Scientist: The target is a plasmid partition protein from Borrelia, possibly just one domain of it: MEIKLNKRVILDEEDPDDEKIVSTNEEKILYYNSLKERLKANFRKEIFHKVDSIRILKEIKDNKYYKLDGYKSFDSFIKSYRLARSQVYVYLKIASAIEKGLIEENYIIENGIHDAFNLIQNTRNKTINKSKKESIQSLSFQLESQESYDFYKQNTKLIGFILDELVVNKKDWLQEFIDKFNVLNE

The starting minibinder is: SEIYDRYRDETLEEVMEELRELGITSPEGIREFLEDMREFDAEDPDGEISPAALYLIMEEIYEEIMRRR

The predicted pose of the binder on its target:
């Protein structure tokens, strides 16, 4: 004959308030540590799946597989997945770095997407800065003619070339404009 | 054009979010990110925006980011 008193005692001992009172701090710390481990594991899984998605995106882009499904451009393909172009750019930069051996997938899994991108860019920045230490600053100025603005807006590299050419190889032309400008501002 | 303005406004919103996520705050870092985005967009042969217009768009985006700070 089995004793039913054990079941009733068990139910009374499972009262959440009694459990909290008796063992609050020690059991809370153990539970907290278990939550932290679950959180870390979930973040690593998330990053692992993102790395896989990054490789998939690069393969679809490089082989133009999106055209098989009627997308005219890679941009239209990524918009169908509600991905921002800036986010996809970051992903594809990382994918290219993995392919070139500049960063390992394990680094990305351990450190995350944003740390991986910043590492790639910091290494590139040091190389670029060293190579372009004589790089020329950009200039900006206000144009007074909408017609001029519209033309230059559509032809910026050409305009940069023309301005360089005037200073380097067409000083006589440039001097004529300088002289006229000076007369007009007297 | 309407295509130019739509592209610029979409790109501004996306870039601002990504810069925030990456923690990129320096003017030099923002310039570099925008130049990289310009090159990325310019590589698409099916893109709606010309390379010259992309340069102007990124300059406008830079100025707007600086103005908002």
């Amino acid at each position: 004959m089995e004793i039913k008193l054990n079941k009733r005692v068990i139910l009374d001992e499972e009262d959440p308030d009694d459990e909290k009172i008796v063992s609050t701090n020690e059991e809370k710390i153990l539970y907290y540590n278990s939550l932290k481990e679950r959180l870390k594991a979930n973040f690593r899984k998330e990053i692992f799946h993102k790395v896989d998605s990054i490789r998939i995106l690069k393969e679809i882009k490089d082989n133009k597989y999106y055209k098989l499904d009627g997308y005219k451009s890679f941009d239209s393909f990524i918009k169908s997945y509600r991905l921002a172009r800036s986010q996809v750019y970051v992903y594809l930069k990382i994918a290219s770095a993995i392919e070139k051996g500049l960063i390992e997938e394990n680094y990305i899994i351990e450190n995350g997407i944003h740390d991986a991108f910043n590492l790639i860019q910091n290494t590139r920045n040091k190389t670029i800065n060293k190579s372009k230490k004589e790089s020329i600053q950009s200039l900006s100025f206000q144009l007074e003619s909408q017609e001029s603005y519209d033309f230059y807006k559509q032809n910026t590299k050409l305009i940069g070339f023309i301005l360089d050419e005037l200073v380097v190889n067409k000083k006589d032309w440039l001097q004529e404009f300088i002289d006229k400008f000076n007369v007009l501002n007297e | 054009s309407e295509i130019y303005d739509r592209y610029r406004d979409e790109t501004l919103e996306e870039v601002m979010e990504e810069l925030r996520e990456l923690g990129i705050t320096s003017p030099e870092g923002i310039r570099e990110f925008l130049e990289d985005m310009r090159e990325f967009d310019a590589e698409d042969p099916d893109g709606e925006i010309s390379p010259a217009a992309l340069y102007l768009i990124m300059e406008e985006i830079y100025e707007e980011i600086m103005r908002r700070r």

Colleague: All the structures and binding changes here are a computational model's predictions, not measurements.

Scientist: What does Y7F+E21L do to the binder?

Colleague: Predicted binding is improved. In helix 1, F7 still lies against target R85 but gives up tyrosine's hydrogen bond, and L21 stays against target H114 without the earlier backbone hydrogen bond. Binder E18 now reaches target Q87, while binder E32 and E43 gain salt bridges to target R124 and K61. Nonpolar packing may suit these spots, though neither mutation can be credited alone. This mutant becomes the template.

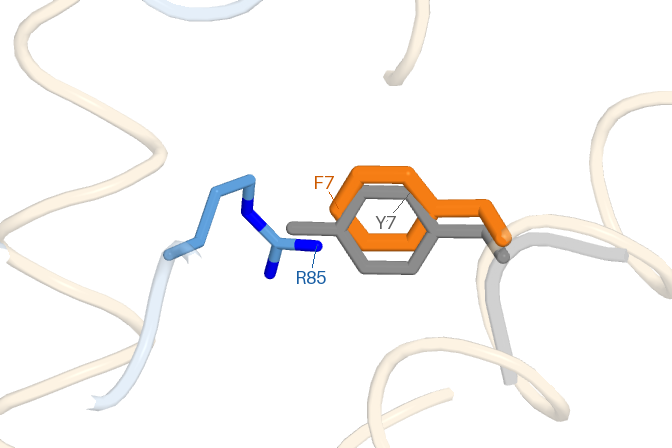
Y7F beside target R85, with the old side chain gray, the new one orange and target residues blue. Dashes in these pictures mark polar contacts in a single prediction; the discussion ignores those that don't recur across predictions.

Scientist: And E32Y, in helix 2?

Colleague: Predicted binding is essentially unchanged. The salt bridge and packing with target R124 give way to a tyrosine resting on target N125. That bridge seems replaceable, but the template keeps E32.

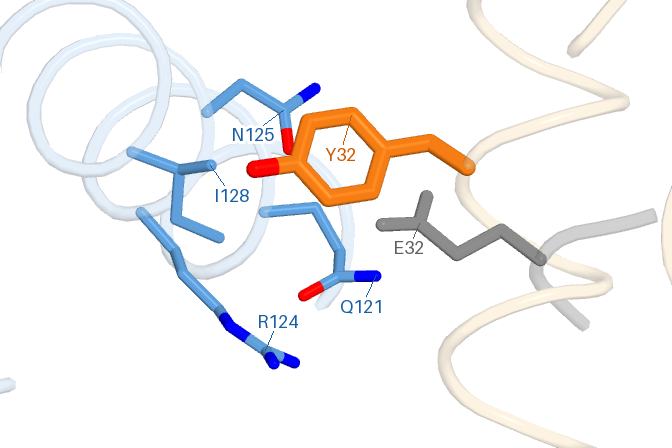
E32Y with target Q121, R124, N125 and I128.

Scientist: What about V15T?

Colleague: Computed binding holds about level. Valine and the similarly shaped threonine both just graze target S86 from helix 1, so the added hydroxyl probably has little to do. V15 stays.

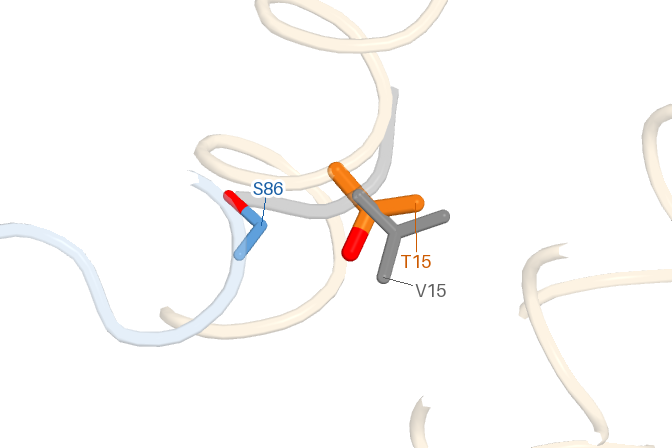
V15T near target S86.

Scientist: Does reversing a charge with R6E matter?

Colleague: It makes little difference in the prediction. Neither residue keeps a steady contact with the target from this early part of helix 1, and R6 remains.

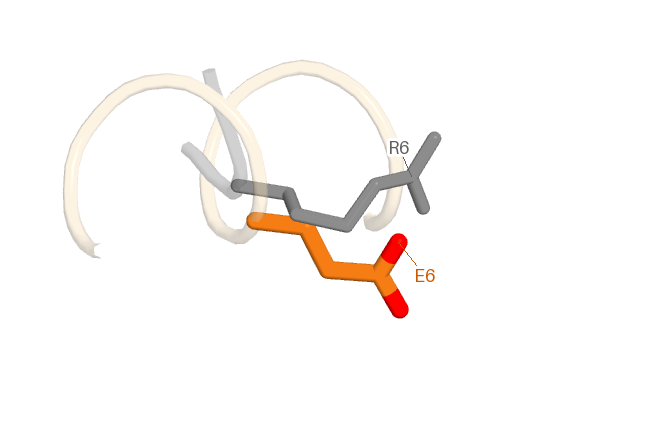
R6E, with no target residue close enough to draw.

Scientist: How does E18D fare?

Colleague: Predicted affinity decreases sharply. Binder E18 lies across target S86, Q87 and V90. Aspartate hydrogen-bonds to S86 and the backbone of Q87, but no longer reaches V90. Being a carbon shorter, it probably loses packing that those bonds cannot replace. The template keeps E18.

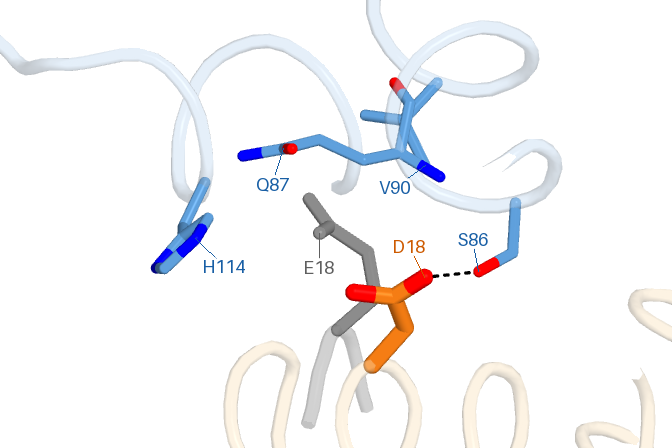
E18D among target S86, Q87, V90 and H114.

Scientist: What happens with E39L+M58F?

Colleague: The pair comes out about even in the prediction. Position 39 in helix 2 has no stable target contact either way, and F58 in helix 3 only brushes target R85, which methionine did not reach. Binder M37 loses its packing on target Y89, and binder E43 its bridge to target K61. Neither mutation is kept.

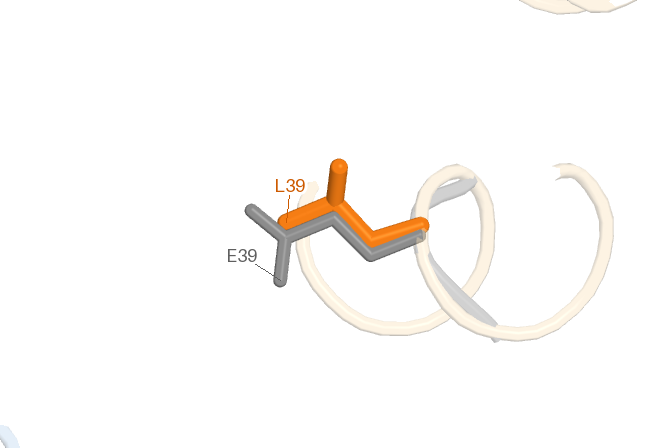
E39L, with the old binder laid onto the new pose and no target residue near enough to show.

Scientist: And E14R+F40L?

Colleague: That is computed to be strongly unfavorable, with no reliable bound arrangement. In the template, E14 of helix 1 packs on target A84, forms a salt bridge with R85 and makes backbone-involving hydrogen bonds with R85 and S86. Binder F40, in helix 2, nestles against target K61, Y89 and L92. Arginine might repel R85, and leucine might underfill the ring's space, but the effects cannot be separated. The template stands.

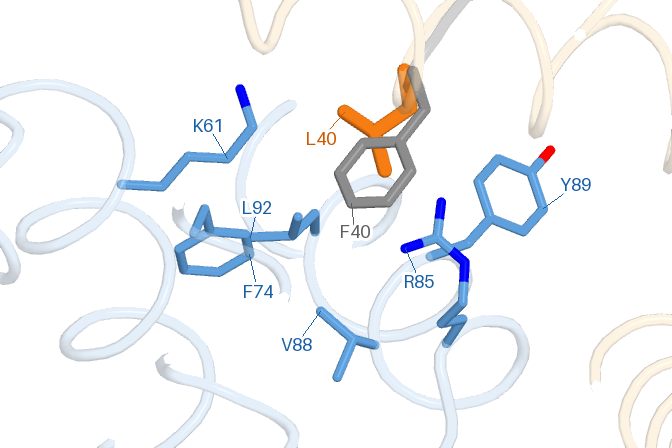
F40L with target K61, F74, R85, V88, Y89 and L92.

Scientist: What about E14M+L22E?

Colleague: Computed binding goes down steeply, and the model cannot place the binder with confidence. Methionine removes the charge that paired with target R85. Binder L22, late in helix 1, packs against target H114 and F117, with a backbone hydrogen bond to N118, and a carboxylate may be costly against those rings. Either mutation could be responsible, and both are dropped.

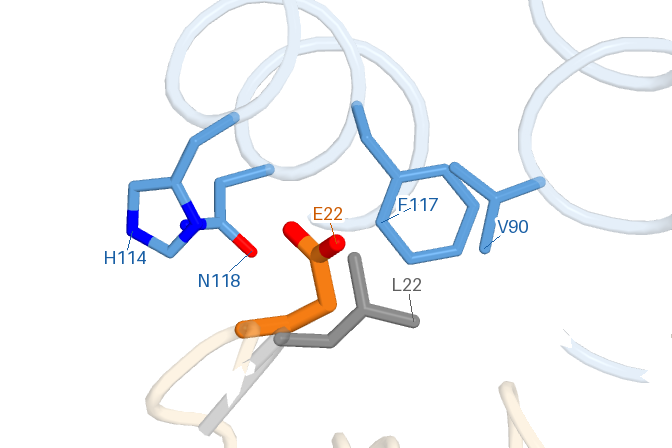
L22E with target V90, H114, F117 and N118.

Scientist: What does F7Q do?

Colleague: Predicted binding is about the same. Glutamine only skims target K79 and R85, where phenylalanine packed on R85, and binder D36 loses its hydrogen bond to target Y89. The ring appears dispensable, although the template retains F7.

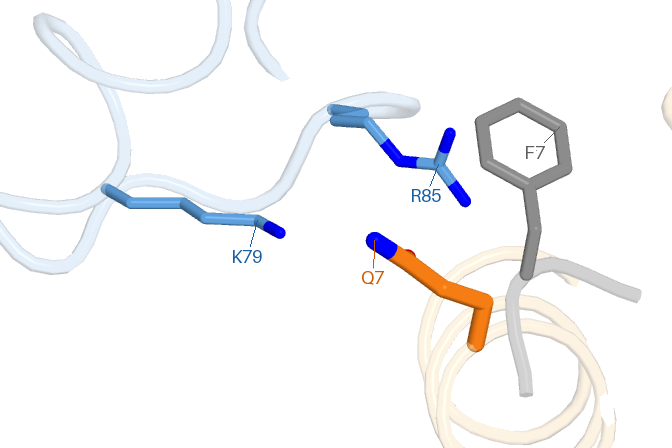
F7Q near target K79 and R85.

Scientist: And swapping acids with E43D+D46E?

Colleague: Predicted affinity hardly moves. At the end of helix 2, D43 preserves the salt bridge to target K61. In the following loop, E46 loses the bridge to target K67, stays against S73 and adds packing on K72. This region seems tolerant of acid length, and the template is unchanged.

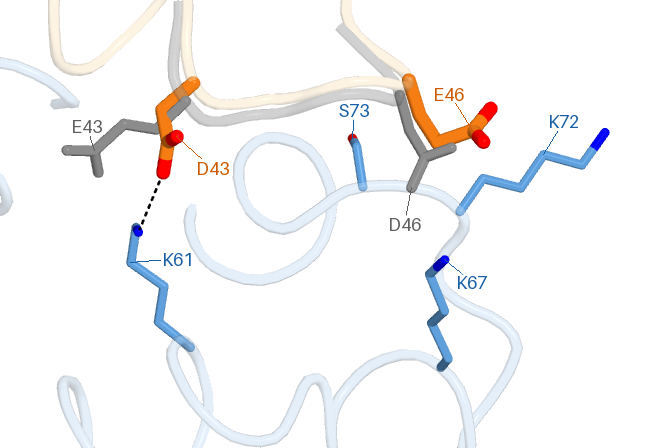
E43D+D46E with target K61, K67, K72 and S73.

Scientist: How about P45E, in that loop?

Colleague: It comes out ahead in the prediction. Proline made only glancing contact with target K64, whereas glutamate forms a salt bridge with it. Binder D44 also gains a hydrogen bond to the backbone of target D75. Charge pairing plausibly helps, perhaps along with a loop freer to adjust. E45 joins the template.

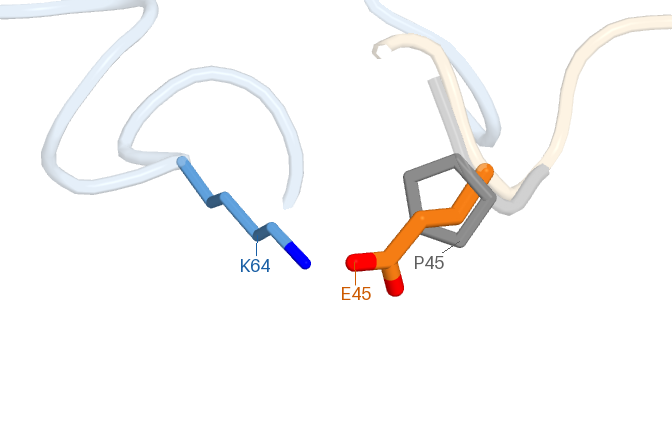
P45E beside target K64.

Scientist: What does G47L do?

Colleague: Computed binding goes up. The loop glycine scarcely met target S73, while leucine packs against target D75, and binder F40 now also contacts target V88. A side chain here probably adds contact surface and may help seat the end of helix 2. L47 is carried forward.

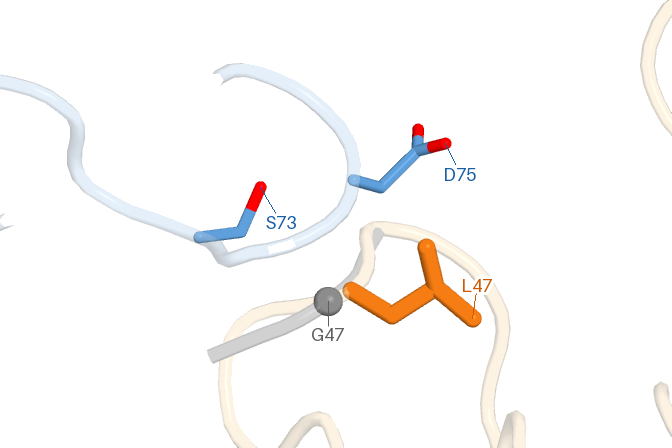
G47L with target S73 and D75.

Scientist: And E45L?

Colleague: Predicted binding is reduced. The salt bridge to target K64 disappears, leaving a leucine that merely grazes target S73. Glutamate beats both proline and leucine in the prediction, which suggests that its charge matters beyond simply removing proline. E45 stays.

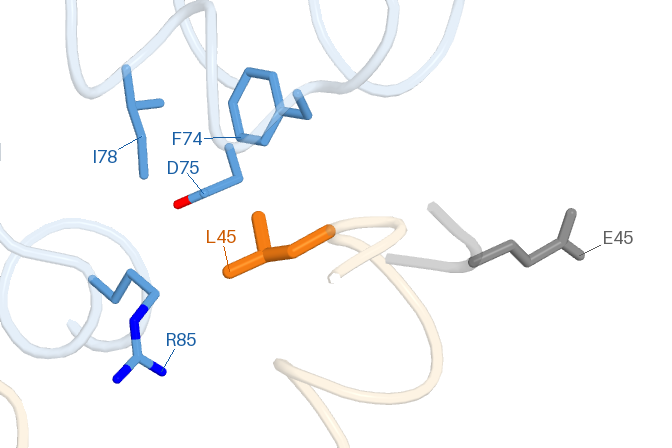
E45L with target F74, D75, I78 and R85, the old binder laid onto the new pose.

Scientist: What happens with F33R?

Colleague: The mutant falls far behind in the prediction, and no dependable binding pose emerges. Binder F33 extends from helix 2 onto target Y89, V90 and F117. That hydrophobic patch suits an aromatic ring, and arginine would likely bury a charge there. The template keeps F33.

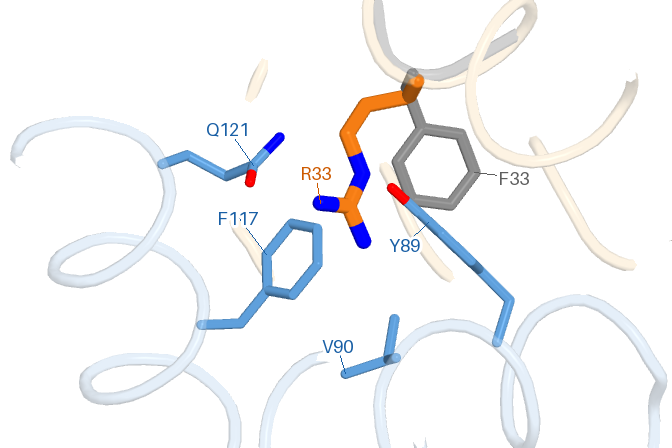
F33R with target Y89, V90, F117 and Q121, the mutant laid onto the earlier design's pose.

Scientist: How does E18Y fare?

Colleague: Predicted affinity decreases greatly. Tyrosine still packs on target Q87 and V90, but loses the S86 contact and the hydrogen bond that E18 makes to target H114 in this template. Binder E14 gains a hydrogen bond to the backbone of target S86. Taken with the aspartate result, this suggests the site needs both glutamate's reach and its slim polar tip. E18 remains.

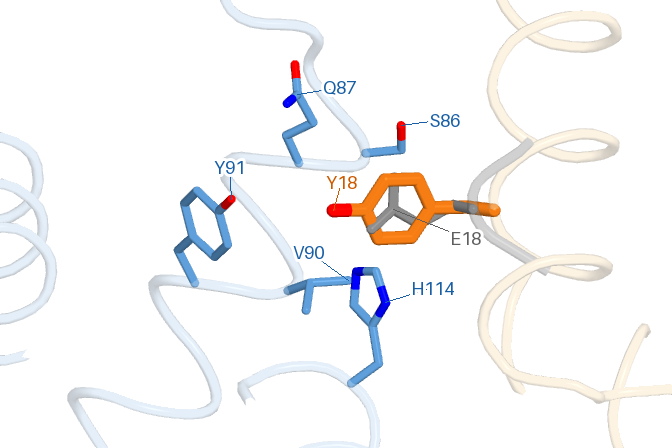
E18Y among target S86, Q87, V90, Y91 and H114.

Scientist: And D41L+I49V?

Colleague: The combination is computed to be favorable. In helix 2, L41 replaces a salt bridge to target R85 with packing against it, while loop position 49 has no steady target contact before or after. Binder E14 gains a bridge to target K79 and binder F33 packs on target S86, though binder E48 comes near the like-charged target D75. Leucine may suit the arginine's nonpolar stem, but its contribution is not isolated. Both mutations enter the template.

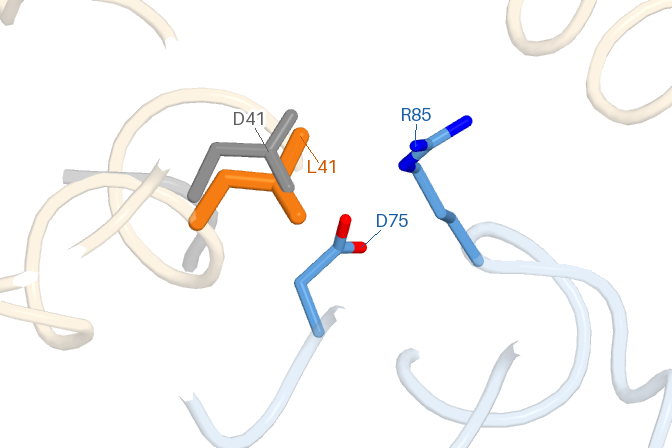
D41L with target D75 and R85.

Scientist: Which design is best overall?

Colleague: That template, carrying Y7F+E21L+D41L+P45E+G47L+I49V. It comes out far ahead of the start in the prediction, with a confidently modelled interface. Its sequence is: SEIYDRFRDETLEEVMEELRLLGITSPEGIREFLEDMREFLAEDEDLEVSPAALYLIMEEIYEEIMRRR

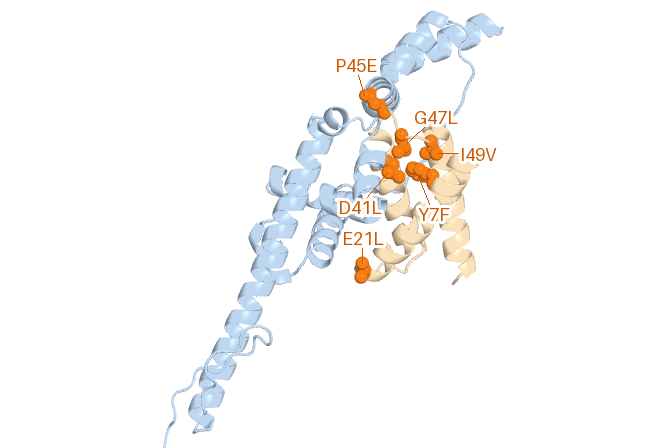
The whole final complex, with the target pale blue, the binder pale orange and side chains that differ from the start as orange spheres.

Scientist: So what does this target want from a binder?

Colleague: The predictions favor a hydrophobic center bordered by acids. The clearest needs are binder F33, or plausibly a similar ring, on target Y89, V90 and F117, and a glutamate at binder 18 spanning target S86, Q87, V90 and H114. Binder E14 near target K79 and R85, L22 on H114 and F117, and F40 on K61, V88, Y89 and L92 also look worth preserving, though they were changed only in pairs.

In the binder loop, the predictions favor leucine at 47 against target D75 and glutamate at 45, although its bridge to target K64 is not evident in the final complex. Leucines at binder 21 and 41, against target H114 and R85, belong to favorable pairs. Binder positions 6, 7, 15, 32, 39, 43, 46 and 58 tolerate the substitutions tried.

The predictions argue against arginine at binder 33, a shorter acid or bulky ring at 18, leucine at 45, and changing E14 together with L22 or F40. Added hydrogen bonds or hydrophobic bulk do not by themselves improve predicted binding; the side chain has to fit its site.